User: The target is a carboxypeptidase regulatory-like domain-containing protein from Bacteroidota: MRTSLGVFLFLFATLFLSGCSKEPGIGGRAKITGKLIGKFYSDDQLTQFAGLDVLGDERVYLVYGNEKTQYDDDVRTTYDGTFEFKYLRPGKYVVFMYENCYPCASLQQEKLFEVEITDKDEVADLGEITLNKKQ

The starting antibody Fv, numbered sequentially along each chain: VH: EVQLAESGGGLVQPGGSLRLSCAASGFTLFLYAMHWVRQVTGNGLEWVSTIQFPEPPQYSDSVKGRFTVSRENAKNALFLQINGLRAGDTAVYYCARGGEDARGVFALWGRGTLVTVSS VL: DIQMTQSPSSLSASLGDRVTITCRASQTIRGFLNWYQQKPGKAPKLLIYGANILHIGVPSRFSGSGSGTDFTLTISSLQPEDFATYYCQQVGDDSSFTFGQGTRLEIK

Predicted complex (target, then binder):
């Protein structure tokens, strides 16, 4: 198994050379981490509580900056509900995921977190995030 | 101290343009659905536009192609560029913030800014 | 598009009266319905969302009910500060927002 070192170094060097200002994106050592907890309900109106559990295999989205309308990266939580975005440069980021909601027209909504990384080695831990889920 | 304040209204000739502003204080505007709603004197309320990450901006049919909603996160402000103005666009323009749990609930409103289109 | 029709368009009532205002959708609402109060020269104020959930700070004499196409706002005992115009608002699953034409409540 061998990734092309030349291709990786080119991409890595390009990111560092273009990152003289605090531009969010890949090419750094910072991380954003968190853990998703599902608050489960058995009904669409979210009134009949059914339990709490970690949310494994749940999709989490990352936006480089806070001006874009499309996400740049996504990951799935592990079996214990944890997620991690690695290799980040300092800058502003938005992390978002979906939860069920009531009242809302589509039964789902985005839950958003604005994150600013200021240190090149920062681990920005969002902690435990509870999401409403319809079983 | 959670507030919205509109500005930029005024008197304009048909076919003219204005840029309306809505300054938000006490909350981060980017994290909420933001709306423009207008009210013609003596008439009811009409939704104009919504901007809500990550969705593309939405517009009512009556303004599509003429109005552009935007936000400037560094200023914590919402804007509405209103072009090709007609007499029917004369109204008080409000900005409104969506709810935390229900984004189509207009829980916070500004005081409004008057746009008058005269012949 | 869904049209929202309020009934009556205006009414006169005395202090202490029970007042009922209706809002009818042209087709079954897939989203939810809200109610607003507006006094002259002021922005609208949220009263009820999700058809029947009272917004924080709104007096308990206000209540809402209904589903599908027919919705009702009730004021159980009219107070002097309740003379205003009332609007219902439909929120669609396509991000459409449609207001009723308003109901003006006047002192008798």
């Amino acid at each position: 198994m061998r990734t092309s070192l030349g291709v990786f170094l080119f991409l890595f060097a390009t990111l560092f050379l273009s990152g003289c200002s605090k531009e969010p994106g890949i090419g750094g050592r910072a991380k954003i981490t968190g853990k998703l907890i599902g608050k489960f309900y058995s009904d669409d109106q979210l009134t009949q509580f059914a339990g709490l559990d970690v949310l494994g295999d749940e999709r989490v989205y990352l936006v480089y900056g806070n001006e874009k309308t499309q996400y740049d990266d996504d990951v799935r939580t592990t079996y214990d509900g944890t997620f991690e975005f690695k290799y980040l440069r300092p800058g502003k980021y938005v992390v978002f995921m979906y939860e069920n909601c009531y009242p809302c027209a589509s039964l789902q909504q985005e839950k958003l977190f604005e994150v600013e990384i200021t240190d090149k080695d920062e681990v920005a831990d969002l902690g435990e995030i509870t999401l409403n889920k319809k079983q | 101290e959670v507030q919205l304040a509109e500005s930029g209204g005024g008197l304009v000739q048909p076919g003219g343009s204005l840029r309306l502003s809505c300054a938000a204080s006490g909350f981060t505007l980017f994290l909420y659905a933001m709306h423009w709603v207008r009210q013609v004197t003596g008439n009811g309320l009409e939704w104009v536009s919504t901007i809500q990450f990550p969705e593309p901006p939405q517009y009512s049919d009556s303004v599509k192609g003429r109005f552009t909603v935007s936000r400037e996160n560094a200023k914590n402000a919402l804007f509405l560029q209103i072009n090709g103005l007609r007499a029917g666009d004369t109204a008080v323009y409000y900005c409104a913030r969506g709810g935390e749990d229900a984004r189509g609930v207009f829980a916070l409103w500004g005081r409004g800014t008057l746009v008058t289109v005269s012949s | 598009d869904i049209q929202m029709t309020q009934s009556p368009s205006s009414l006169s009532a005395s202090l202490g009266d029970r007042v009922t205002i209706t809002c009818r959708a042209s087709q079954t609402i897939r989203g939810f319905l809200n109610w607003y109060q507006q006094k002259p020269g002021k922005a609208p104020k949220l009263l009820i969302y999700g058809a029947n959930i009272l917004h924080i700070g709104v007096p308990s004499r206000f209540s809402g009910s209904g589903s599908g196409t027919d919705f009702t706002l009730t004021i159980s005992s009219l107070q002097p500060e309740d003379f205003a115009t009332y609007y219902c608002q439909q929120v669609g699953d396509d991000s459409s927002f449609t207001f009723g034409q308003g109901t003006r409540l006047e002192i008798k």

Advisor: All structures and binding outcomes here are computed, not measured.

User: Is a candidate with leucine in place of heavy Phe53 and arginine in place of both light Gly50 and Gly92 predicted to bind more strongly?

Advisor: No, far more weakly. Phe53, in CDR-H2, originally rests against the target's Val63, Lys68, Thr69, Phe96 and Leu112, while the glycines graze its Tyr102–Ala105 loop. No reliable pose emerges, so the cause is uncertain. The starting design remains the reference.

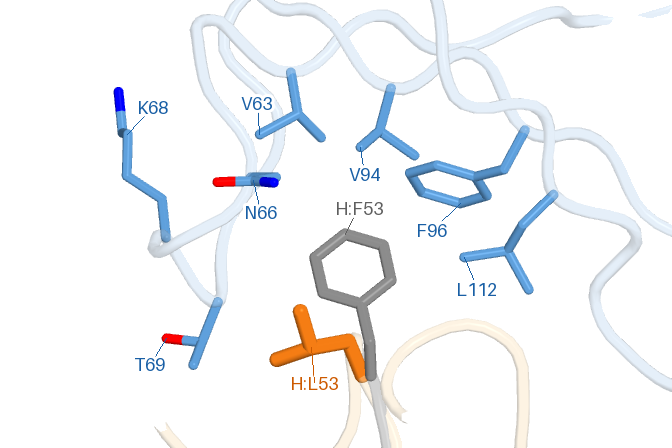
Leucine in place of heavy Phe53, overlaid on the earlier pose near target Val63, Phe96 and Leu112 (old side chain gray, new orange, target blue). The close-ups each come from a single predicted structure, whose polar contacts are dashed; some don't hold up in repeat predictions, and the text doesn't count them.

User: Is proline in place of both heavy Phe30 and light Asp93 a predicted upgrade?

Advisor: No, a large downgrade. Phe30, in CDR-H1, contacts target Asn66 and Val94, and Asp93, in CDR-L3, contacts target Ala105. Prolines could distort either loop, but the candidate cannot be placed with confidence.

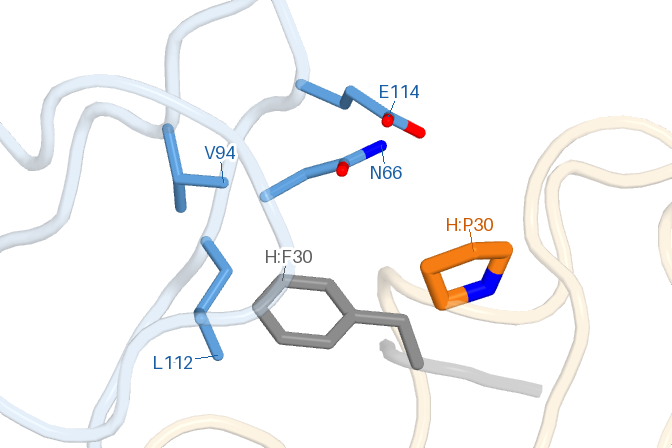
Proline in place of heavy Phe30, near target Asn66 and Val94.

User: Is modelled binding better with serine in place of heavy Gly104 and glutamate in place of light Asp94, or not?

Advisor: Far better, and this becomes the reference. Neither original residue holds a steady contact. The longer Glu94 lies against target Ala105 and hydrogen-bonds to its backbone, while Ser104, in CDR-H3, brushes target Pro103 and Cys104. Added reach plausibly helps, though neither substitution is tested alone.

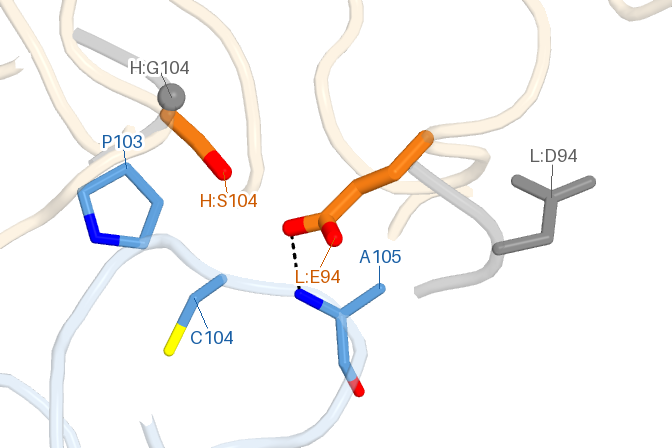
Glutamate in place of light Asp94 and serine in place of heavy Gly104, with the old binder overlaid on the new pose by target Pro103, Cys104 and Ala105.

User: Which way do arginine in place of heavy Gln52, serine in place of heavy Ala102 and tyrosine in place of light Phe32 push predicted binding?

Advisor: Upward, so all are kept. Ser102 preserves alanine's contact with target Pro103 and adds a hydrogen bond to its backbone, a possible source of the gain. Tyr32, in CDR-L1, still covers target Tyr102 through Ala105 but leaves Leu107. Arg52 loses glutamine's hydrogen bond to target Glu110.

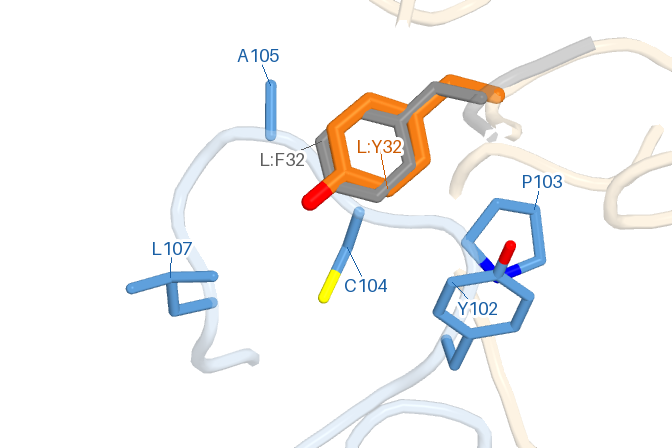
Tyrosine in place of light Phe32, beside target Tyr102 through Ala105 and Leu107.

User: Do tryptophan in place of heavy Val105 and arginine in place of light Glu94 make a stronger predicted binder?

Advisor: No, a far weaker one, without a dependable pose. In the reference, Val105 sits against target Pro103, where tryptophan may be too bulky. Arginine also cannot accept a backbone hydrogen bond from target Ala105 as glutamate can.

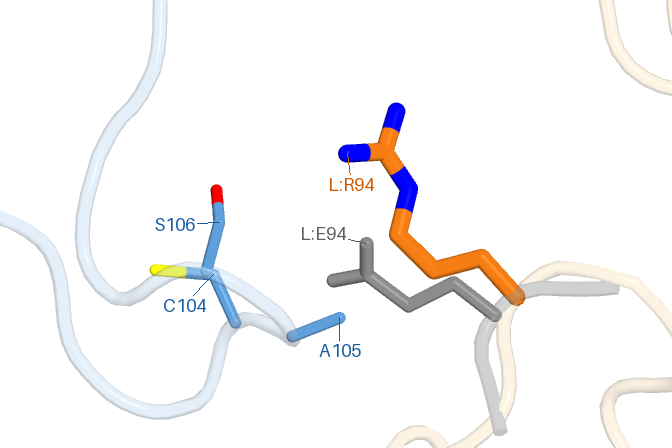
Arginine in place of light Glu94, near target Ala105 and Ser106.

User: Is lysine in place of both heavy Ser102 and light Tyr32 an expected upgrade over the reference?

Advisor: No, a steep downgrade. Lys102 gives up serine's hold on target Pro103. Lys32 hydrogen-bonds to the backbone of target Cys104 and Ala105 but no longer covers Tyr102. Flexible, charged chains seem poor replacements for a snug hydroxyl and a flat ring.

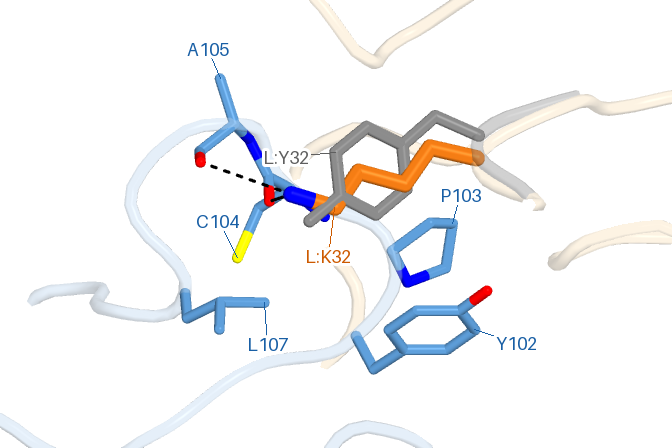
Lysine in place of light Tyr32, beside target Tyr102 through Ala105.

User: Take glutamine in place of heavy Phe53, glycine in place of heavy Glu100, valine in place of heavy Ser102 and methionine in place of light Glu94. Is predicted binding better?

Advisor: It's far worse, and the pose is unresolved. Glutamine puts a polar group where Phe53 meets a largely hydrophobic patch, and valine and methionine lack the oxygens that bond to the target loop. Glu100 binds target Gln109 through its own backbone, which glycine might loosen. Any could contribute.

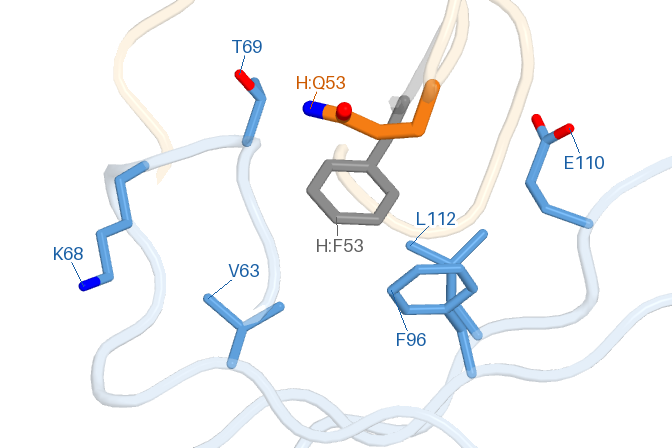
Glutamine in place of heavy Phe53, overlaid on the earlier pose near target Val63, Phe96 and Leu112.

User: Where does modelled binding go with serine in place of heavy Pro54, isoleucine in place of heavy Ser104 and valine in place of light Gly31?

Advisor: Sharply downward. Ser54 hydrogen-bonds to target Glu110, which proline leans on, but Ile104 finds no steady partner and Val31 loses glycine's backbone bond to target Tyr102. The pose shifts, pulling heavy Phe30 off target Val94 and Leu112. The branched side chains may fit poorly.

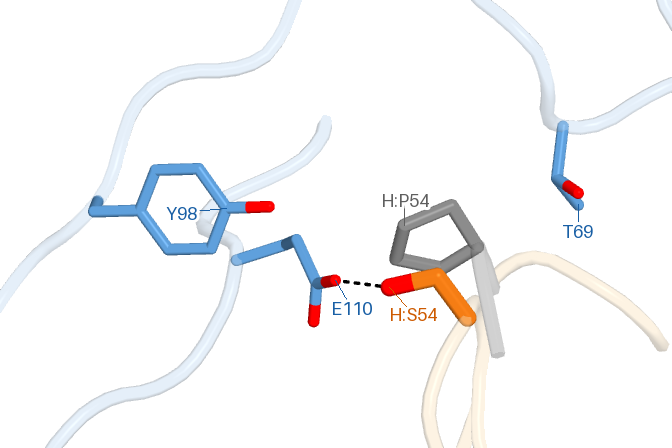
Serine in place of heavy Pro54, near target Glu110.

User: In the heavy chain, do tyrosine in place of Phe30, threonine in place of Ser102, asparagine in place of Arg103 and glycine in place of Val105 strengthen predicted binding?

Advisor: No, they weaken it greatly. Asparagine cannot keep Arg103's salt bridge to target Glu110, glycine removes the side chain against target Pro103, and tyrosine brings a hydroxyl toward target Val94 and Leu112. With no trustworthy pose, the cause stays open.

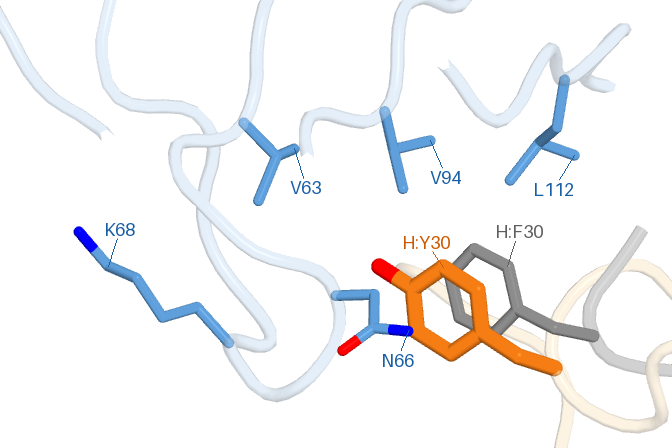
Tyrosine in place of heavy Phe30, near target Val94 and Leu112.

User: Are leucine in place of Phe30, methionine in place of Pro54, tyrosine in place of Asp101 and phenylalanine in place of Arg103, all heavy, a predicted upgrade?

Advisor: Yes, and they form the new reference. Met54 leaves target Glu110 and stretches across Val63, Thr69, Gln70 and Phe96, plausibly burying more surface. Leu30 moves to target Glu114, while heavy Phe53 picks up target Val94. Phe103 keeps the contacts with target Gln109, and heavy Arg52 takes over the Glu110 salt bridge. Tyr101 loses a backbone bond to Gln109 and hardly touches the target.

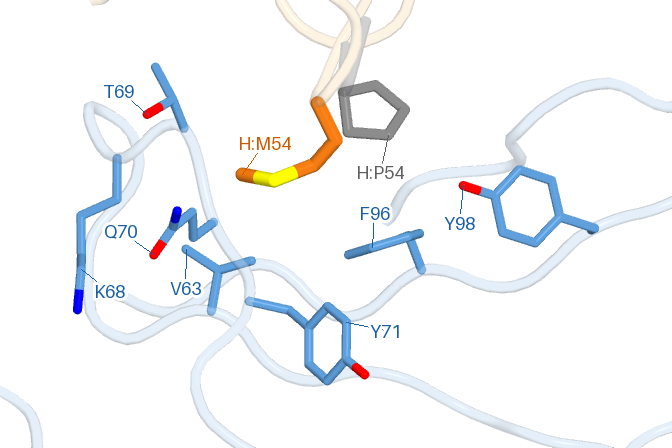
Methionine in place of heavy Pro54, among target Val63, Thr69, Gln70 and Phe96.

User: Is expected binding better with isoleucine in place of heavy Val105 and serine in place of light Asn52?

Advisor: It's about unchanged, so the reference stays. Isoleucine meets target Pro103 as valine does, and serine forfeits only a glancing contact between CDR-L2 and target Gln45.

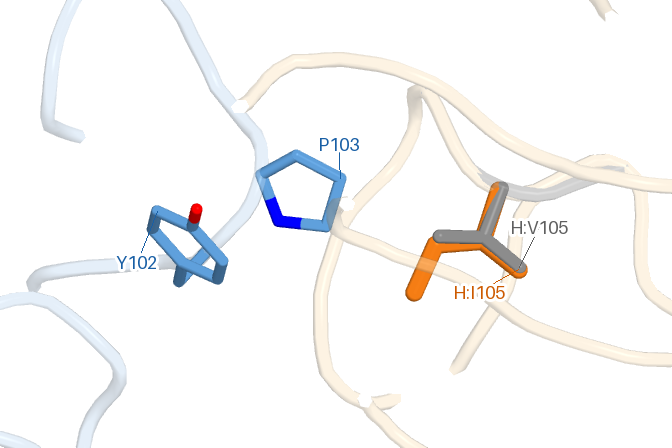
Isoleucine in place of heavy Val105, beside target Tyr102 and Pro103.

User: In which direction do aspartate in place of heavy Leu30 and leucine in place of both light Gly31 and Glu94 push predicted binding?

Advisor: Far downward. Asp30 sets a negative charge near target Glu114, and Leu31 loses the backbone bond to target Tyr102. Leu94 still touches target Ala105 and Ser106 but forms none of glutamate's hydrogen bonds. Repulsion and lost polar contacts probably add up.

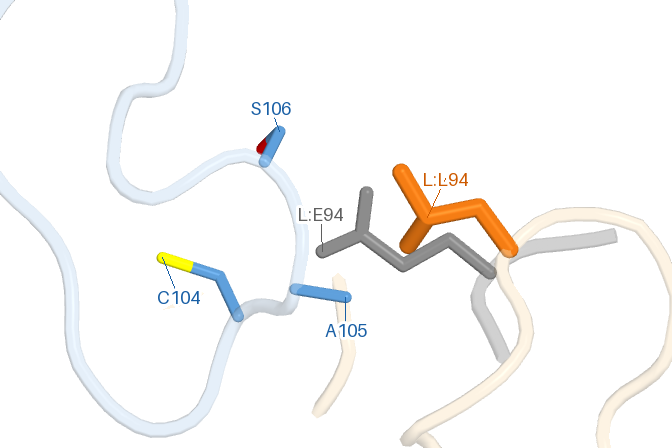
Leucine in place of light Glu94, beside target Ala105 and Ser106.

User: Do leucine in place of heavy Met54, aspartate in place of heavy Tyr101, serine in place of light Asn52 and isoleucine in place of light Val91 give a stronger modelled binder?

Advisor: No, it binds about as well, and none is kept. Leu54 retains methionine's contacts except target Val63, Asp101 regains its backbone bond to target Gln109, and Ile91 rests on target Pro103 like valine. Ser52 again lets go of target Gln45.

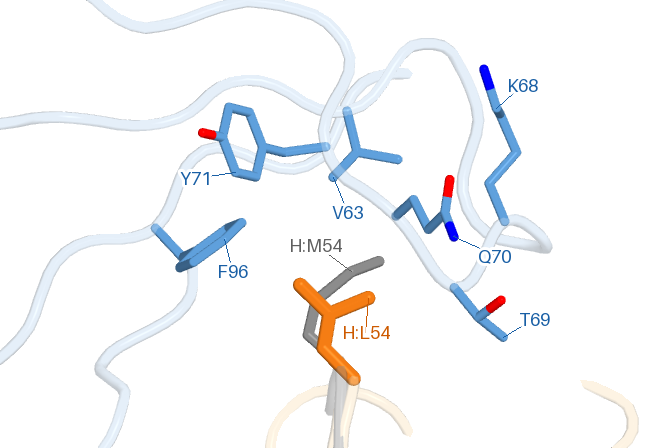
Leucine in place of heavy Met54, near target Thr69, Gln70 and Phe96.

User: Are aspartate in place of Tyr101, threonine in place of Ser102 and tyrosine in place of Phe103, all heavy, a computed upgrade?

Advisor: No, a sideways move, so the reference holds. Thr102 preserves the bond to target Pro103, and Asp101 bonds to target Gln109 and Asn132. Tyr103 gains hydrogen bonds to target Ser106 while light Glu94 loses its own, so the changes may cancel.

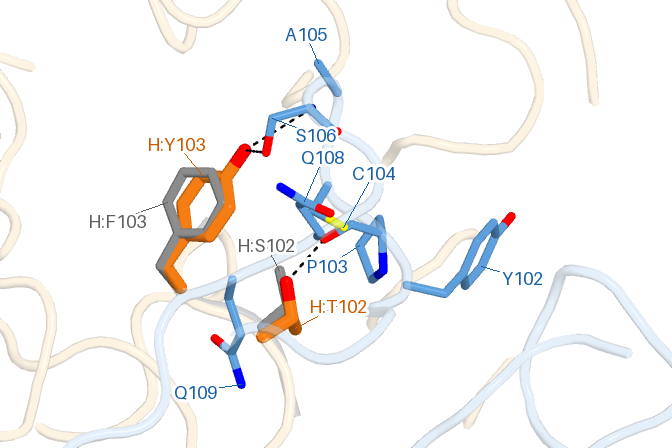
Tyrosine in place of heavy Phe103 and threonine in place of heavy Ser102, near target Pro103, Ser106 and Gln109.

User: Is predicted binding better with leucine in place of both Phe53 and Met54, asparagine in place of Glu100 and tyrosine in place of Ser102, all heavy?

Advisor: It's worse. Leu53 loses target Val63 and Phe96, Leu54 also leaves Val63, and Tyr102 abandons target Pro103. Asn100 keeps the backbone bond to target Gln109. Since Leu54 is tolerated earlier, losing the ring or the small hydroxyl seems likelier to matter.

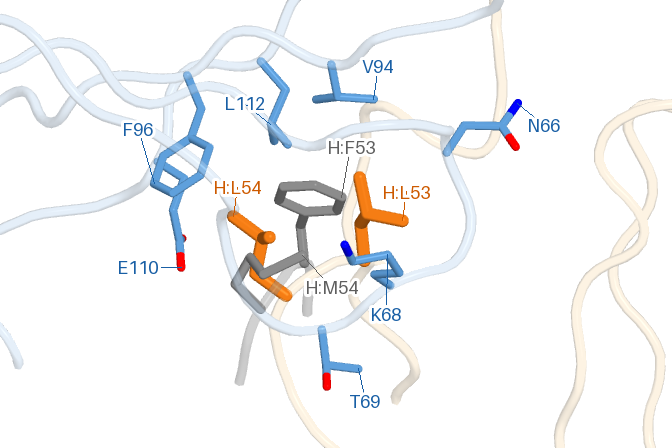
Leucine in place of heavy Phe53 and Met54, near target Val94, Phe96 and Leu112.

User: Which way do methionine in place of heavy Phe103 and tyrosine in place of light Val91 move expected binding?

Advisor: Downward. Met103 loses phenylalanine's hold on target Gln109. Tyr91 hydrogen-bonds to the backbone of target Pro103, but heavy Ser102 and Val105 lose that proline, suggesting that the ring crowds them out.

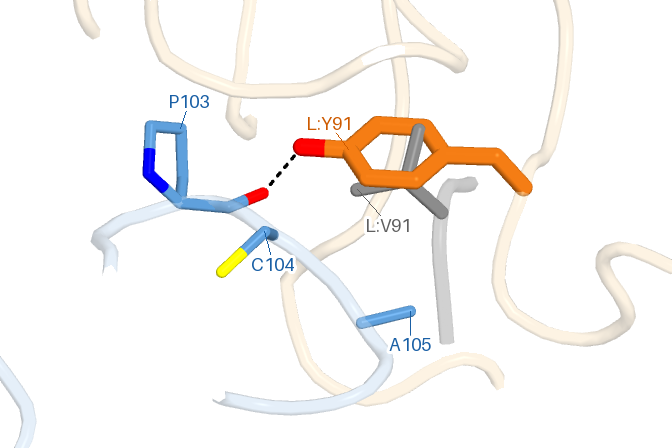
Tyrosine in place of light Val91, beside target Pro103 and Ala105.

User: Which design is best overall?

Advisor: The reference that introduces heavy Met54, predicted to bind far better than the start, with a confidently modelled interface: VH: EVQLAESGGGLVQPGGSLRLSCAASGFTLLLYAMHWVRQVTGNGLEWVSTIRFMEPPQYSDSVKGRFTVSRENAKNALFLQINGLRAGDTAVYYCARGGEYSFSVFALWGRGTLVTVSS VL: DIQMTQSPSSLSASLGDRVTITCRASQTIRGYLNWYQQKPGKAPKLLIYGANILHIGVPSRFSGSGSGTDFTLTISSLQPEDFATYYCQQVGDESSFTFGQGTRLEIK

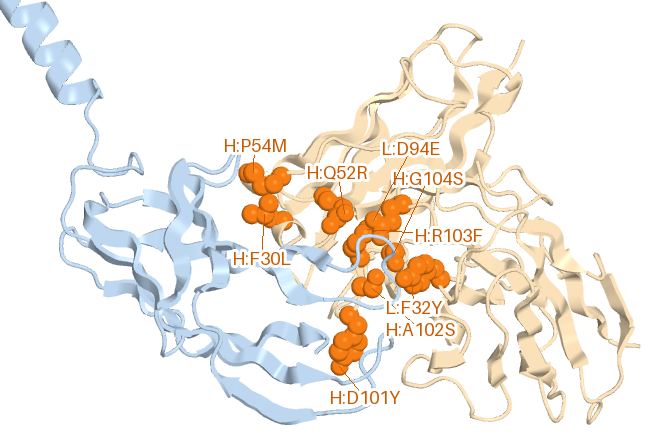
The final complex, with the target pale blue, the binder pale orange and changed side chains as orange spheres.

User: What does this target want from a binder?

Advisor: The predictions favor hydrophobic cover on the target's Val63, Val94, Phe96 and Leu112, from phenylalanine at heavy 53 with methionine or leucine at heavy 54. Around target Pro103, they favor a small hydroxyl at heavy 102, valine or isoleucine at heavy 105 and light 91, an aromatic at light 32 and glycine at light 31. Glutamate at light 94 suits target Ala105 and Ser106, a ring at heavy 103 suits target Gln109, and arginine at heavy 52 pairs with target Glu110.

They disfavor bulky or positively charged additions around the target's Pro103 loop, negative charge near its Glu114, and prolines at heavy 30 and light 93. Because the substitutions come in groups, each single-position preference is an inference.